An exposed β-strand offers a binder backbone hydrogen bonds that almost any sequence could make, so the side chains must supply a specific fit to the oily and charged groups around it. That was the problem posed by this target, an Lrp/AsnC family transcriptional regulator from Alphaproteobacteria.

Target sequence: MALVFVQFRCTPGTTYAVADAIWDREVVSEMYSTSGDYDLIAKVYIPDDQDSGHYLSSKLFDIPDIQRTLTTMTFKAF

Starting minibinder, 73 residues: GEYLTVTIDRQPAGPGGEPTVSASASPDLEIVSVEIVEDTDDEVEAVVRFREVEDPNNNETELEFRQKRPKPQ

The predicted pose of the binder on its target:
Amino acid sequence: MALVFVQFRCTPGTTYAVADAIWDREVVSEMYSTSGDYDLIAKVYIPDDQDSGHYLSSKLFDIPDIQRTLTTMTFKAF
Amino acid sequence: GEYLTVTIDRQPAGPGGEPTVSASASPDLEIVSVEIVEDTDDEVEAVVRFREVEDPNNNETELEFRQKRPKPQ
């Protein structure tokens, strides 16, 4: 499994609806609301046989009201 | 550790504006290119290519992202 973190900036007023939609995709292990330039941060484990960009796109990035995403891919844990 | 970040902004700068994509990486990786390869009414497709700095074969990894465009309501 590859581990990635995704931060989402949502259209104002839509954060809870977007979070619900993200949860319903059943790919996120943890998710939290955040302050700053983004509204949500999600922890996603990606199967090793999947392209990370494609997996995230097909599972999460078709949700309406996501204005901006920041995807942090990790390669090694300490 | 090794990491790579990719930012996709679906909010156009003004009506019908261009989406933006950017990437950054830990020092042991090099971003080779960041491109928007499709920009349709429905979605933005972006491709990020990167490599390990010390790869003697200069192998590149390609990541492809698709993100829905915000629609006027």

Initially, the binder's first strand and the loop before it ran along target residues Gln67 to Phe75, while its fifth strand lay against the helical region around target His54 and Phe61. All structures and outcomes here came from computational prediction, with nothing measured in an assay. Each variant was built on the current lead, and its changes were kept only if it ranked better.

## Arg10Val

Arg10, in the binder's first strand, paired with target Gln67 and hydrogen-bonded to the backbone of target Ile63 and Ile66. Valine ranked better and was kept. The strand pairing slid by two residues: binder Val10 now paired with target Thr69, and binder Val6 with target Met73 instead of Thr71. Losing arginine's anchoring bonds and gaining a good strand former probably favored the new alignment.

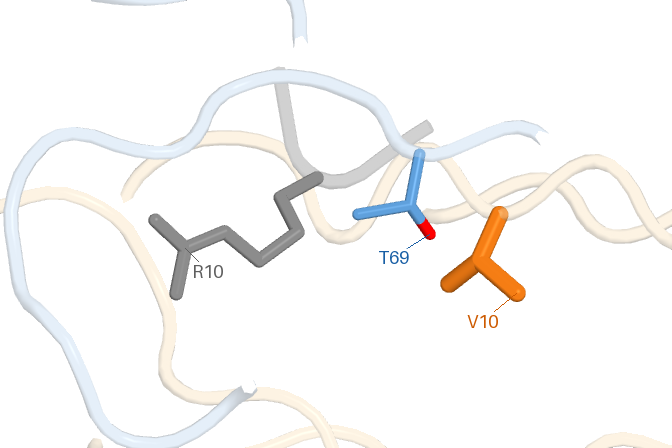
Arg10Val by target Thr69, with the old binder laid onto the new pose (old side chain gray, new orange, target residues blue). Throughout, dashed lines are the polar contacts of just the one model drawn; some don't hold up in repeat predictions, and the text doesn't count them.

## Glu2Ser and Gln67Phe

Binder loop residue Glu2 grazed target Lys76, while fifth-strand Gln67 lay against target Phe61 and hydrogen-bonded to Thr69. The pair was predicted to be advantageous and was carried forward. Ser2 made no lasting contact, and Phe67 packed against both of glutamine's partners. An aromatic ring may suit that patch, although neither change was tested alone.

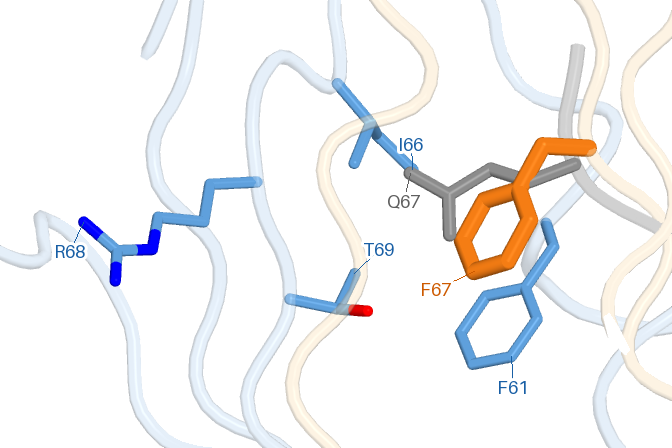
Gln67Phe with target Phe61, Ile66, Arg68 and Thr69.

## Glu62Gly and Phe67Lys

In the binder's fifth strand, Glu62 brushed target Asp51, and Phe67 covered target Phe61 and Thr69. This variant ranked far worse. It could not be placed reliably on the target. Lysine may have put a charge on an oily patch, or glycine may have loosened the strand.

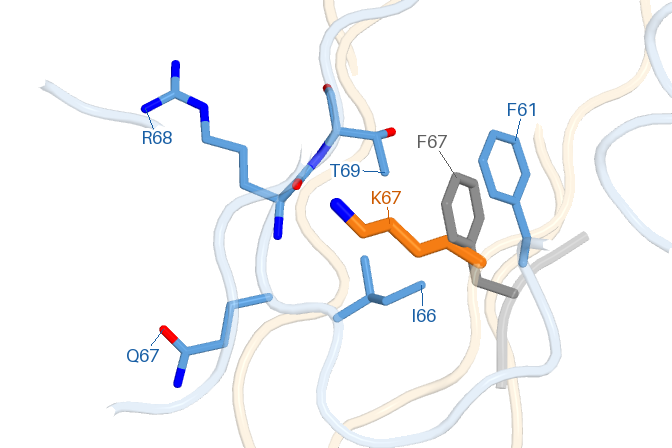
Phe67Lys laid onto the earlier pose, near target Phe61 and Thr69.

## Gln11Tyr and Phe67Ile

Binder Gln11, in the first strand, hydrogen-bonded to target Arg9 and leaned on Arg68; binder Phe67 met target Phe61 and Thr69. Replacing both gave a far poorer predicted binder. With no trustworthy pose, the lost hydrogen bond and the lost ring at position 67 were both plausible causes.

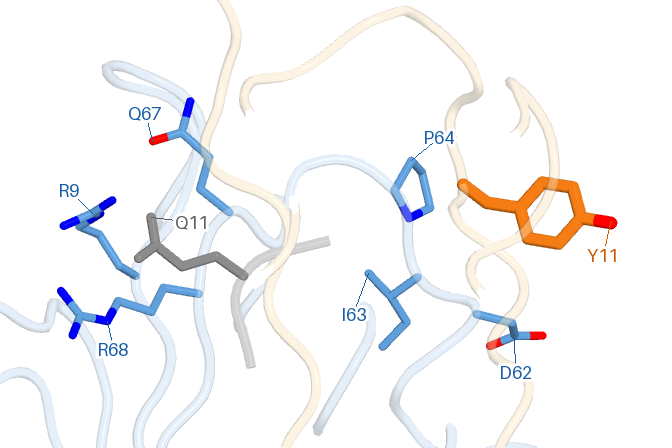
Gln11Tyr laid onto the earlier pose, near target Arg9, Gln67 and Arg68.

## Asp9Tyr and Val10Lys

Binder Asp9 formed a salt bridge with target Arg68 and touched Leu70, while neighboring Val10 paired with target Thr69. Together the changes were predicted to be severely damaging. Tyr9 rested on target Arg68 without the charge pairing, and Lys10 reached the backbone of target Phe61 and Ile63. The strand slipped back to its starting alignment, suggesting that a long, positive side chain at position 10 favors that arrangement.

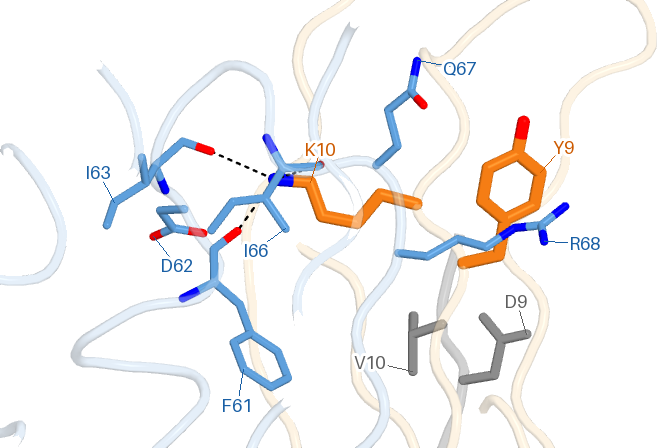
Asp9Tyr and Val10Lys near target Phe61, Ile63, Gln67 and Arg68, with the old binder laid onto the new pose.

## Leu4Gly and Glu64Arg

Leu4, in the binder's opening loop, rested on target Phe75, and fifth-strand Glu64 hydrogen-bonded to target His54. The variant ranked better and became the current lead. Gly4 made a backbone hydrogen bond with target Phe75, which binder Leu29 now touched, while Arg64 only skimmed the helix. A smaller residue may have let the loop settle closer, but the two effects were not separated.

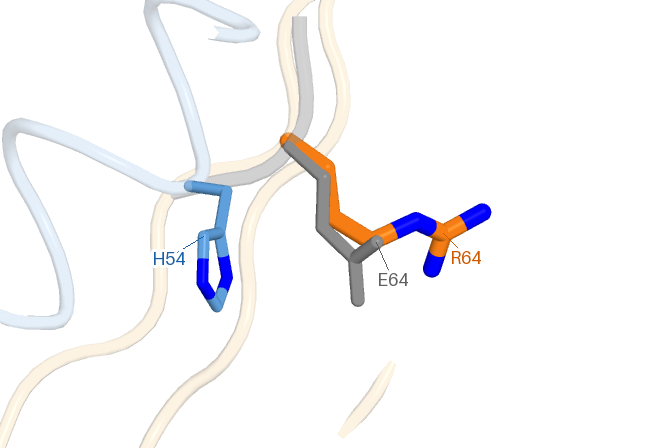
Glu64Arg beside target His54.

## Gln11Asp

Binder Gln11 still hydrogen-bonded to target Arg9 and lay against Arg68. Aspartate made a poorer predicted binder. It gained a salt bridge with target Arg68 but lost the bond to Arg9. Since binder Asp9 already paired with Arg68, a second acid perhaps added too little to repay that loss.

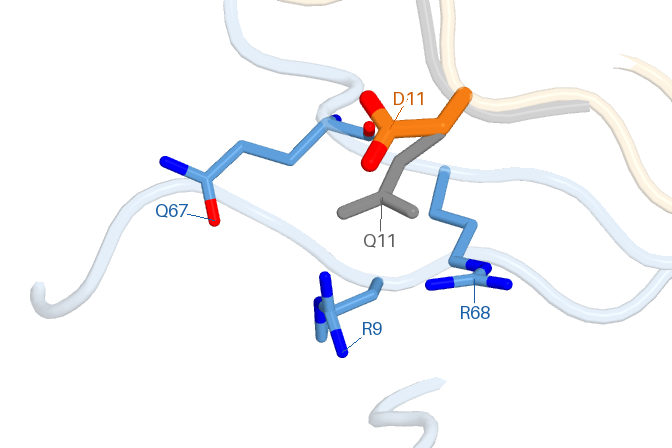
Gln11Asp with target Arg9, Gln67 and Arg68.

## Lys68Pro and Gln73Arg

The binder's fifth-strand Lys68 shared a backbone hydrogen bond with target Phe61 and touched Asp62; its terminal Gln73 hardly reached target Thr11 and Pro12. The combination ranked worse. Pro68 kept the Asp62 contact but lost the hydrogen bond, and Arg73 found no stable partner. Proline lacks an amide hydrogen and fits strands poorly, making it the likelier cause.

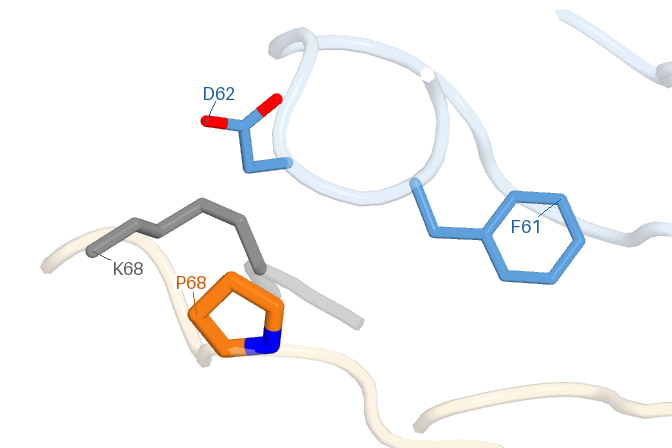
Lys68Pro beside target Phe61 and Asp62.

## Thr5Ala and Phe50Val

Binder Thr5 sat against target Thr72, and Phe50, in the binder's fourth strand, against target Phe75. Shrinking both was predicted to be damaging. Ala5 only brushed target Met73 and Phe75, and Val50 had no consistent contact, so lost packing at either site could explain the result.

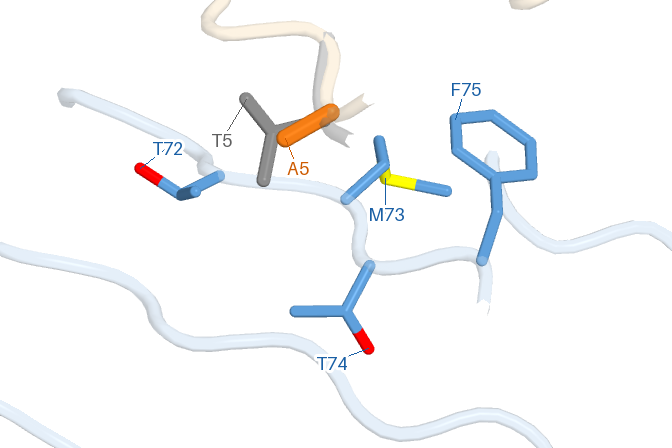
Thr5Ala alongside target Thr72 to Phe75.

## Val6Phe and Pro70Trp

Binder Val6 paired with target Met73 and touched Phe75, while Pro70, in the binder's tail, grazed target Thr11, Asp65 and Ile66. The bulkier pair ranked worse. Phe6 added packing on target Met73 and Trp70 on target Pro64, but binder Phe50 came off target Phe75, and binder Thr7 off target Leu70. The larger rings may have displaced useful contacts.

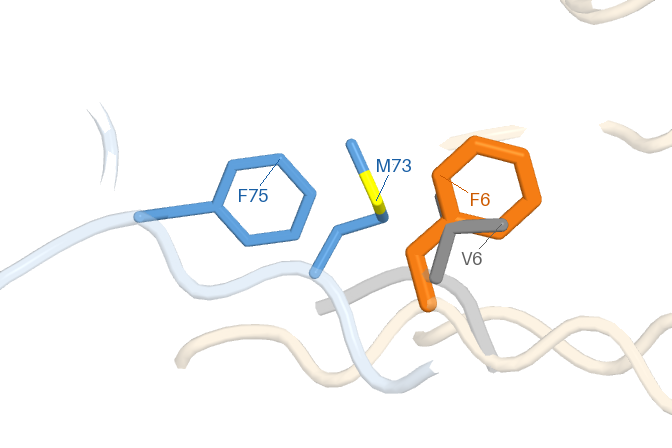
Val6Phe with target Met73 and Phe75.

## Arg66Phe and Phe67Val

The backbone of binder Arg66 hydrogen-bonded to target Ser57, next to where binder Phe67 met target Phe61 and Thr69. The result was a far poorer predicted binder. Phe66 kept that bond and spread over target His54, Ser57 and Ser58, but Val67 reached only Phe61, and binder Phe65 left target Leu56. A ring at 66 apparently could not stand in for one at 67.

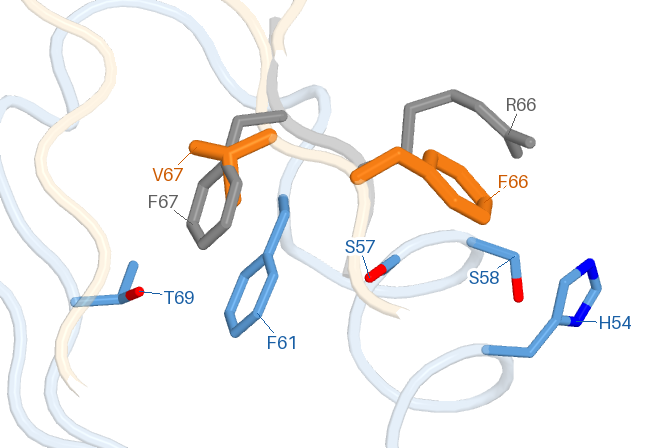
Arg66Phe and Phe67Val with target His54, Ser57, Ser58, Phe61 and Thr69.

## Val10Asn and Pro70Tyr

Binder Val10 paired with target Thr69, whereas Pro70 made only glancing contacts. This variant ranked far worse. Asn10 kept the pairing and Tyr70 skimmed target Gln67, but binder Phe65 lost target Leu56 and Thr71. Asparagine, polar and a weak strand former, may have unsettled the packing, though tyrosine could have contributed.

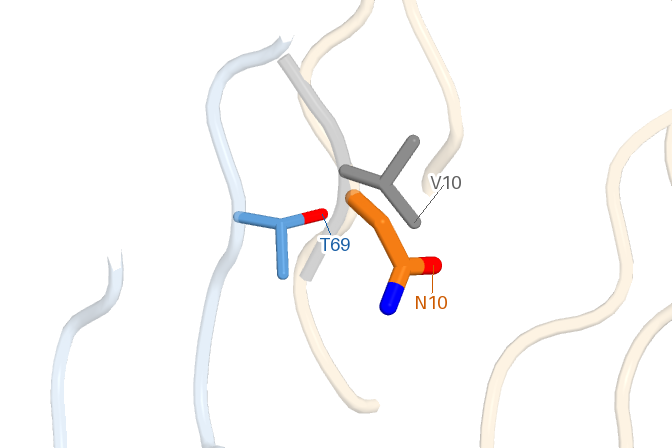
Val10Asn beside target Thr69.

## Val6Met and Asp9Thr

In the binder's first strand, Val6 touched target Met73 and Phe75, and Asp9 held the salt bridge to target Arg68. Changing both was predicted to be highly damaging. Met6 added packing on Met73, while Thr9 touched Arg68 without a countercharge. The missing salt bridge was a plausible cause, as was extra bulk at position 6.

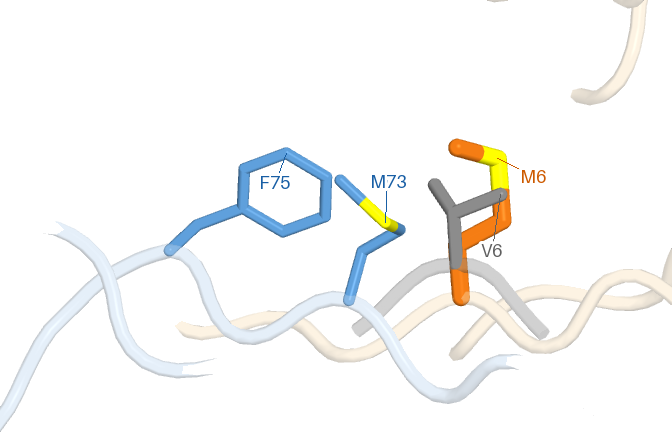
Val6Met with target Met73 and Phe75.

## Pro12Leu

Pro12, in the binder's first strand, made only light contact with target Ile66, Gln67 and Arg68. Leucine gave a better predicted binder and joined the current lead. It packed against target Ile66 and Gln67 and formed a backbone hydrogen bond with the latter. Removing proline's ring probably let the strand pairing extend, with leucine adding nonpolar contact.

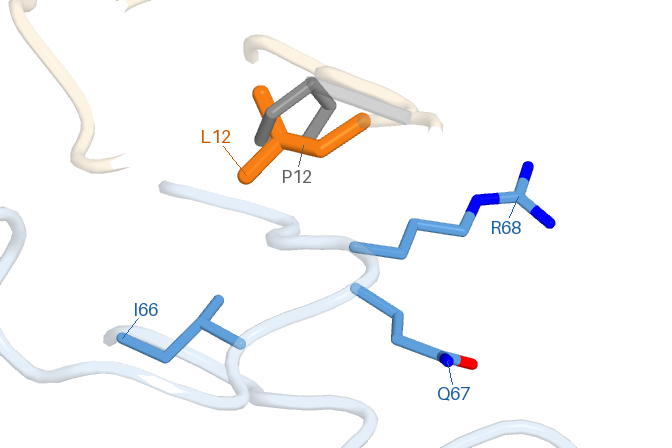
Pro12Leu with target Ile66, Gln67 and Arg68.

## Tyr3Phe

Binder loop residue Tyr3 lay against target Phe78. Phenylalanine was predicted to be tolerated, ranking about the same, and was not kept. It touched target Phe78 and Lys76, suggesting that the hydroxyl mattered little.

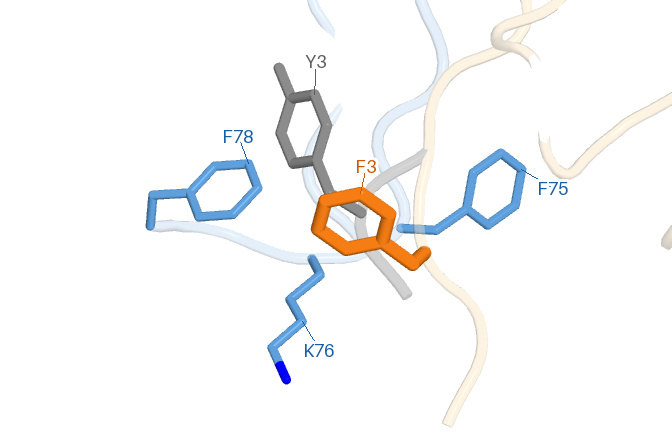
Tyr3Phe with target Phe75, Lys76 and Phe78.

## Leu29Ile

From the binder's third strand, Leu29 reached target Phe75. Isoleucine left the ranking essentially unchanged, so leucine stayed. The contact persisted, and either hydrophobic shape seemed to serve.

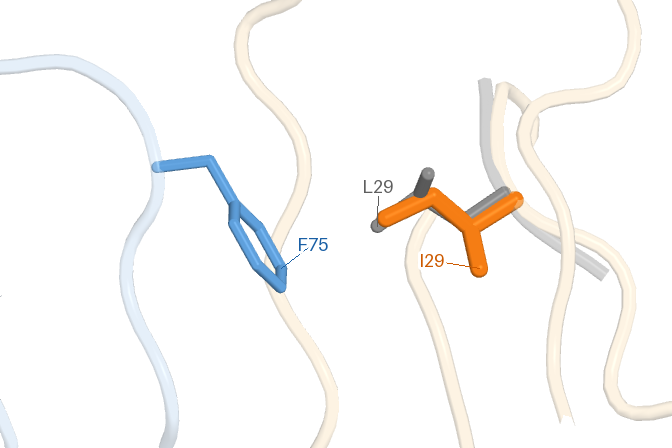
Leu29Ile beside target Phe75.

## Tyr3Arg and Val10Gln

Binder Tyr3 rested on target Phe78, and binder Val10 paired with target Thr69. The double change ranked far worse. Arg3 brought a positive charge near target Lys76. Gln10 added a hydrogen bond to Thr69, yet binder Leu12 lost its packing on target Ile66 and Gln67, and binder Phe65 left target Leu56. Repulsion, disturbed packing or both were probably responsible.

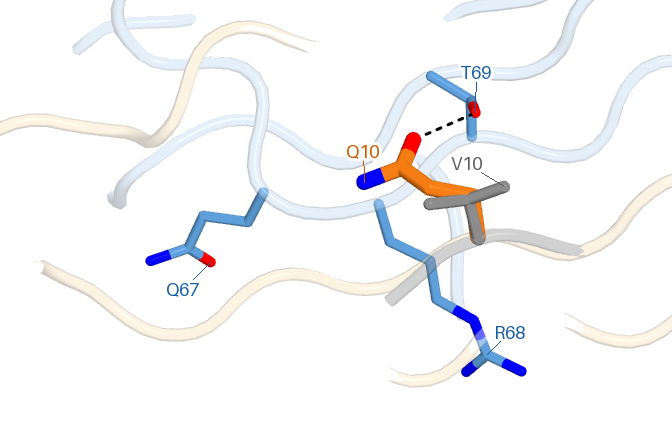
Val10Gln with target Gln67, Arg68 and Thr69.

## Gly4Ser

Binder Gly4 met target Phe75 through a backbone hydrogen bond. Serine ranked about level with the current lead and was not adopted. It kept the bond and added contact with Phe75, so glycine's special flexibility appeared unnecessary.

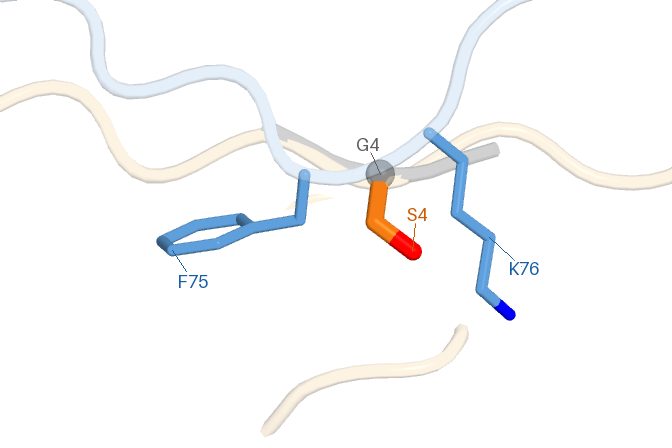
Gly4Ser with target Phe75 and Lys76.

## The final design and the target's preferences

The best design carried Glu2Ser, Leu4Gly, Arg10Val, Pro12Leu, Glu64Arg and Gln67Phe. It ranked far better than the start, with a confidently predicted interface.

Final sequence: GSYGTVTIDVQLAGPGGEPTVSASASPDLEIVSVEIVEDTDDEVEAVVRFREVEDPNNNETELRFRFKRPKPQ

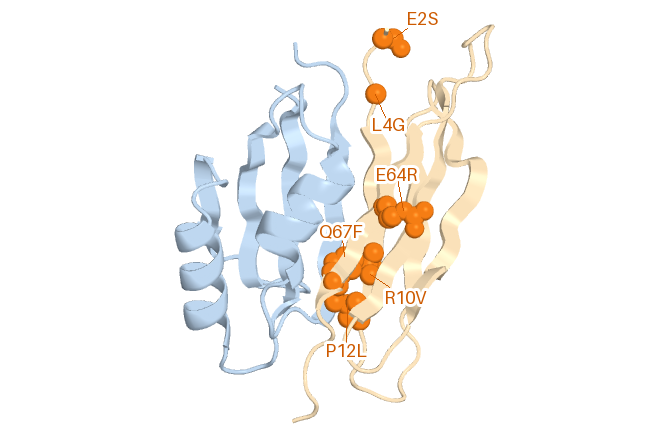
The final complex, with the target pale blue, the binder pale orange and side chains that differ from the start as orange spheres.

The predictions favored an extended backbone pairing, with binder positions 4, 6, 8, 10 and 12 bonded to target Phe75, Met73, Thr71, Thr69 and Gln67, respectively. Single changes supported valine at 10, leucine at 12, and glutamine over aspartate at 11. Paired changes suggested, less firmly, a small residue at 4, compact valine at 6 and an acid at 9 facing target Arg68.

On either side, the favored designs covered the target's aromatic rings: binder Phe65 and Phe67 on target Phe61, binder Val6, Leu29 and Phe50 on target Phe75, and an aromatic residue at binder position 3 on target Phe78. Mostly through paired changes, the predictions argued against polar or positive residues at binder position 10, proline at 68, a positive charge near target Lys76, and giving up the binder's ring at 67.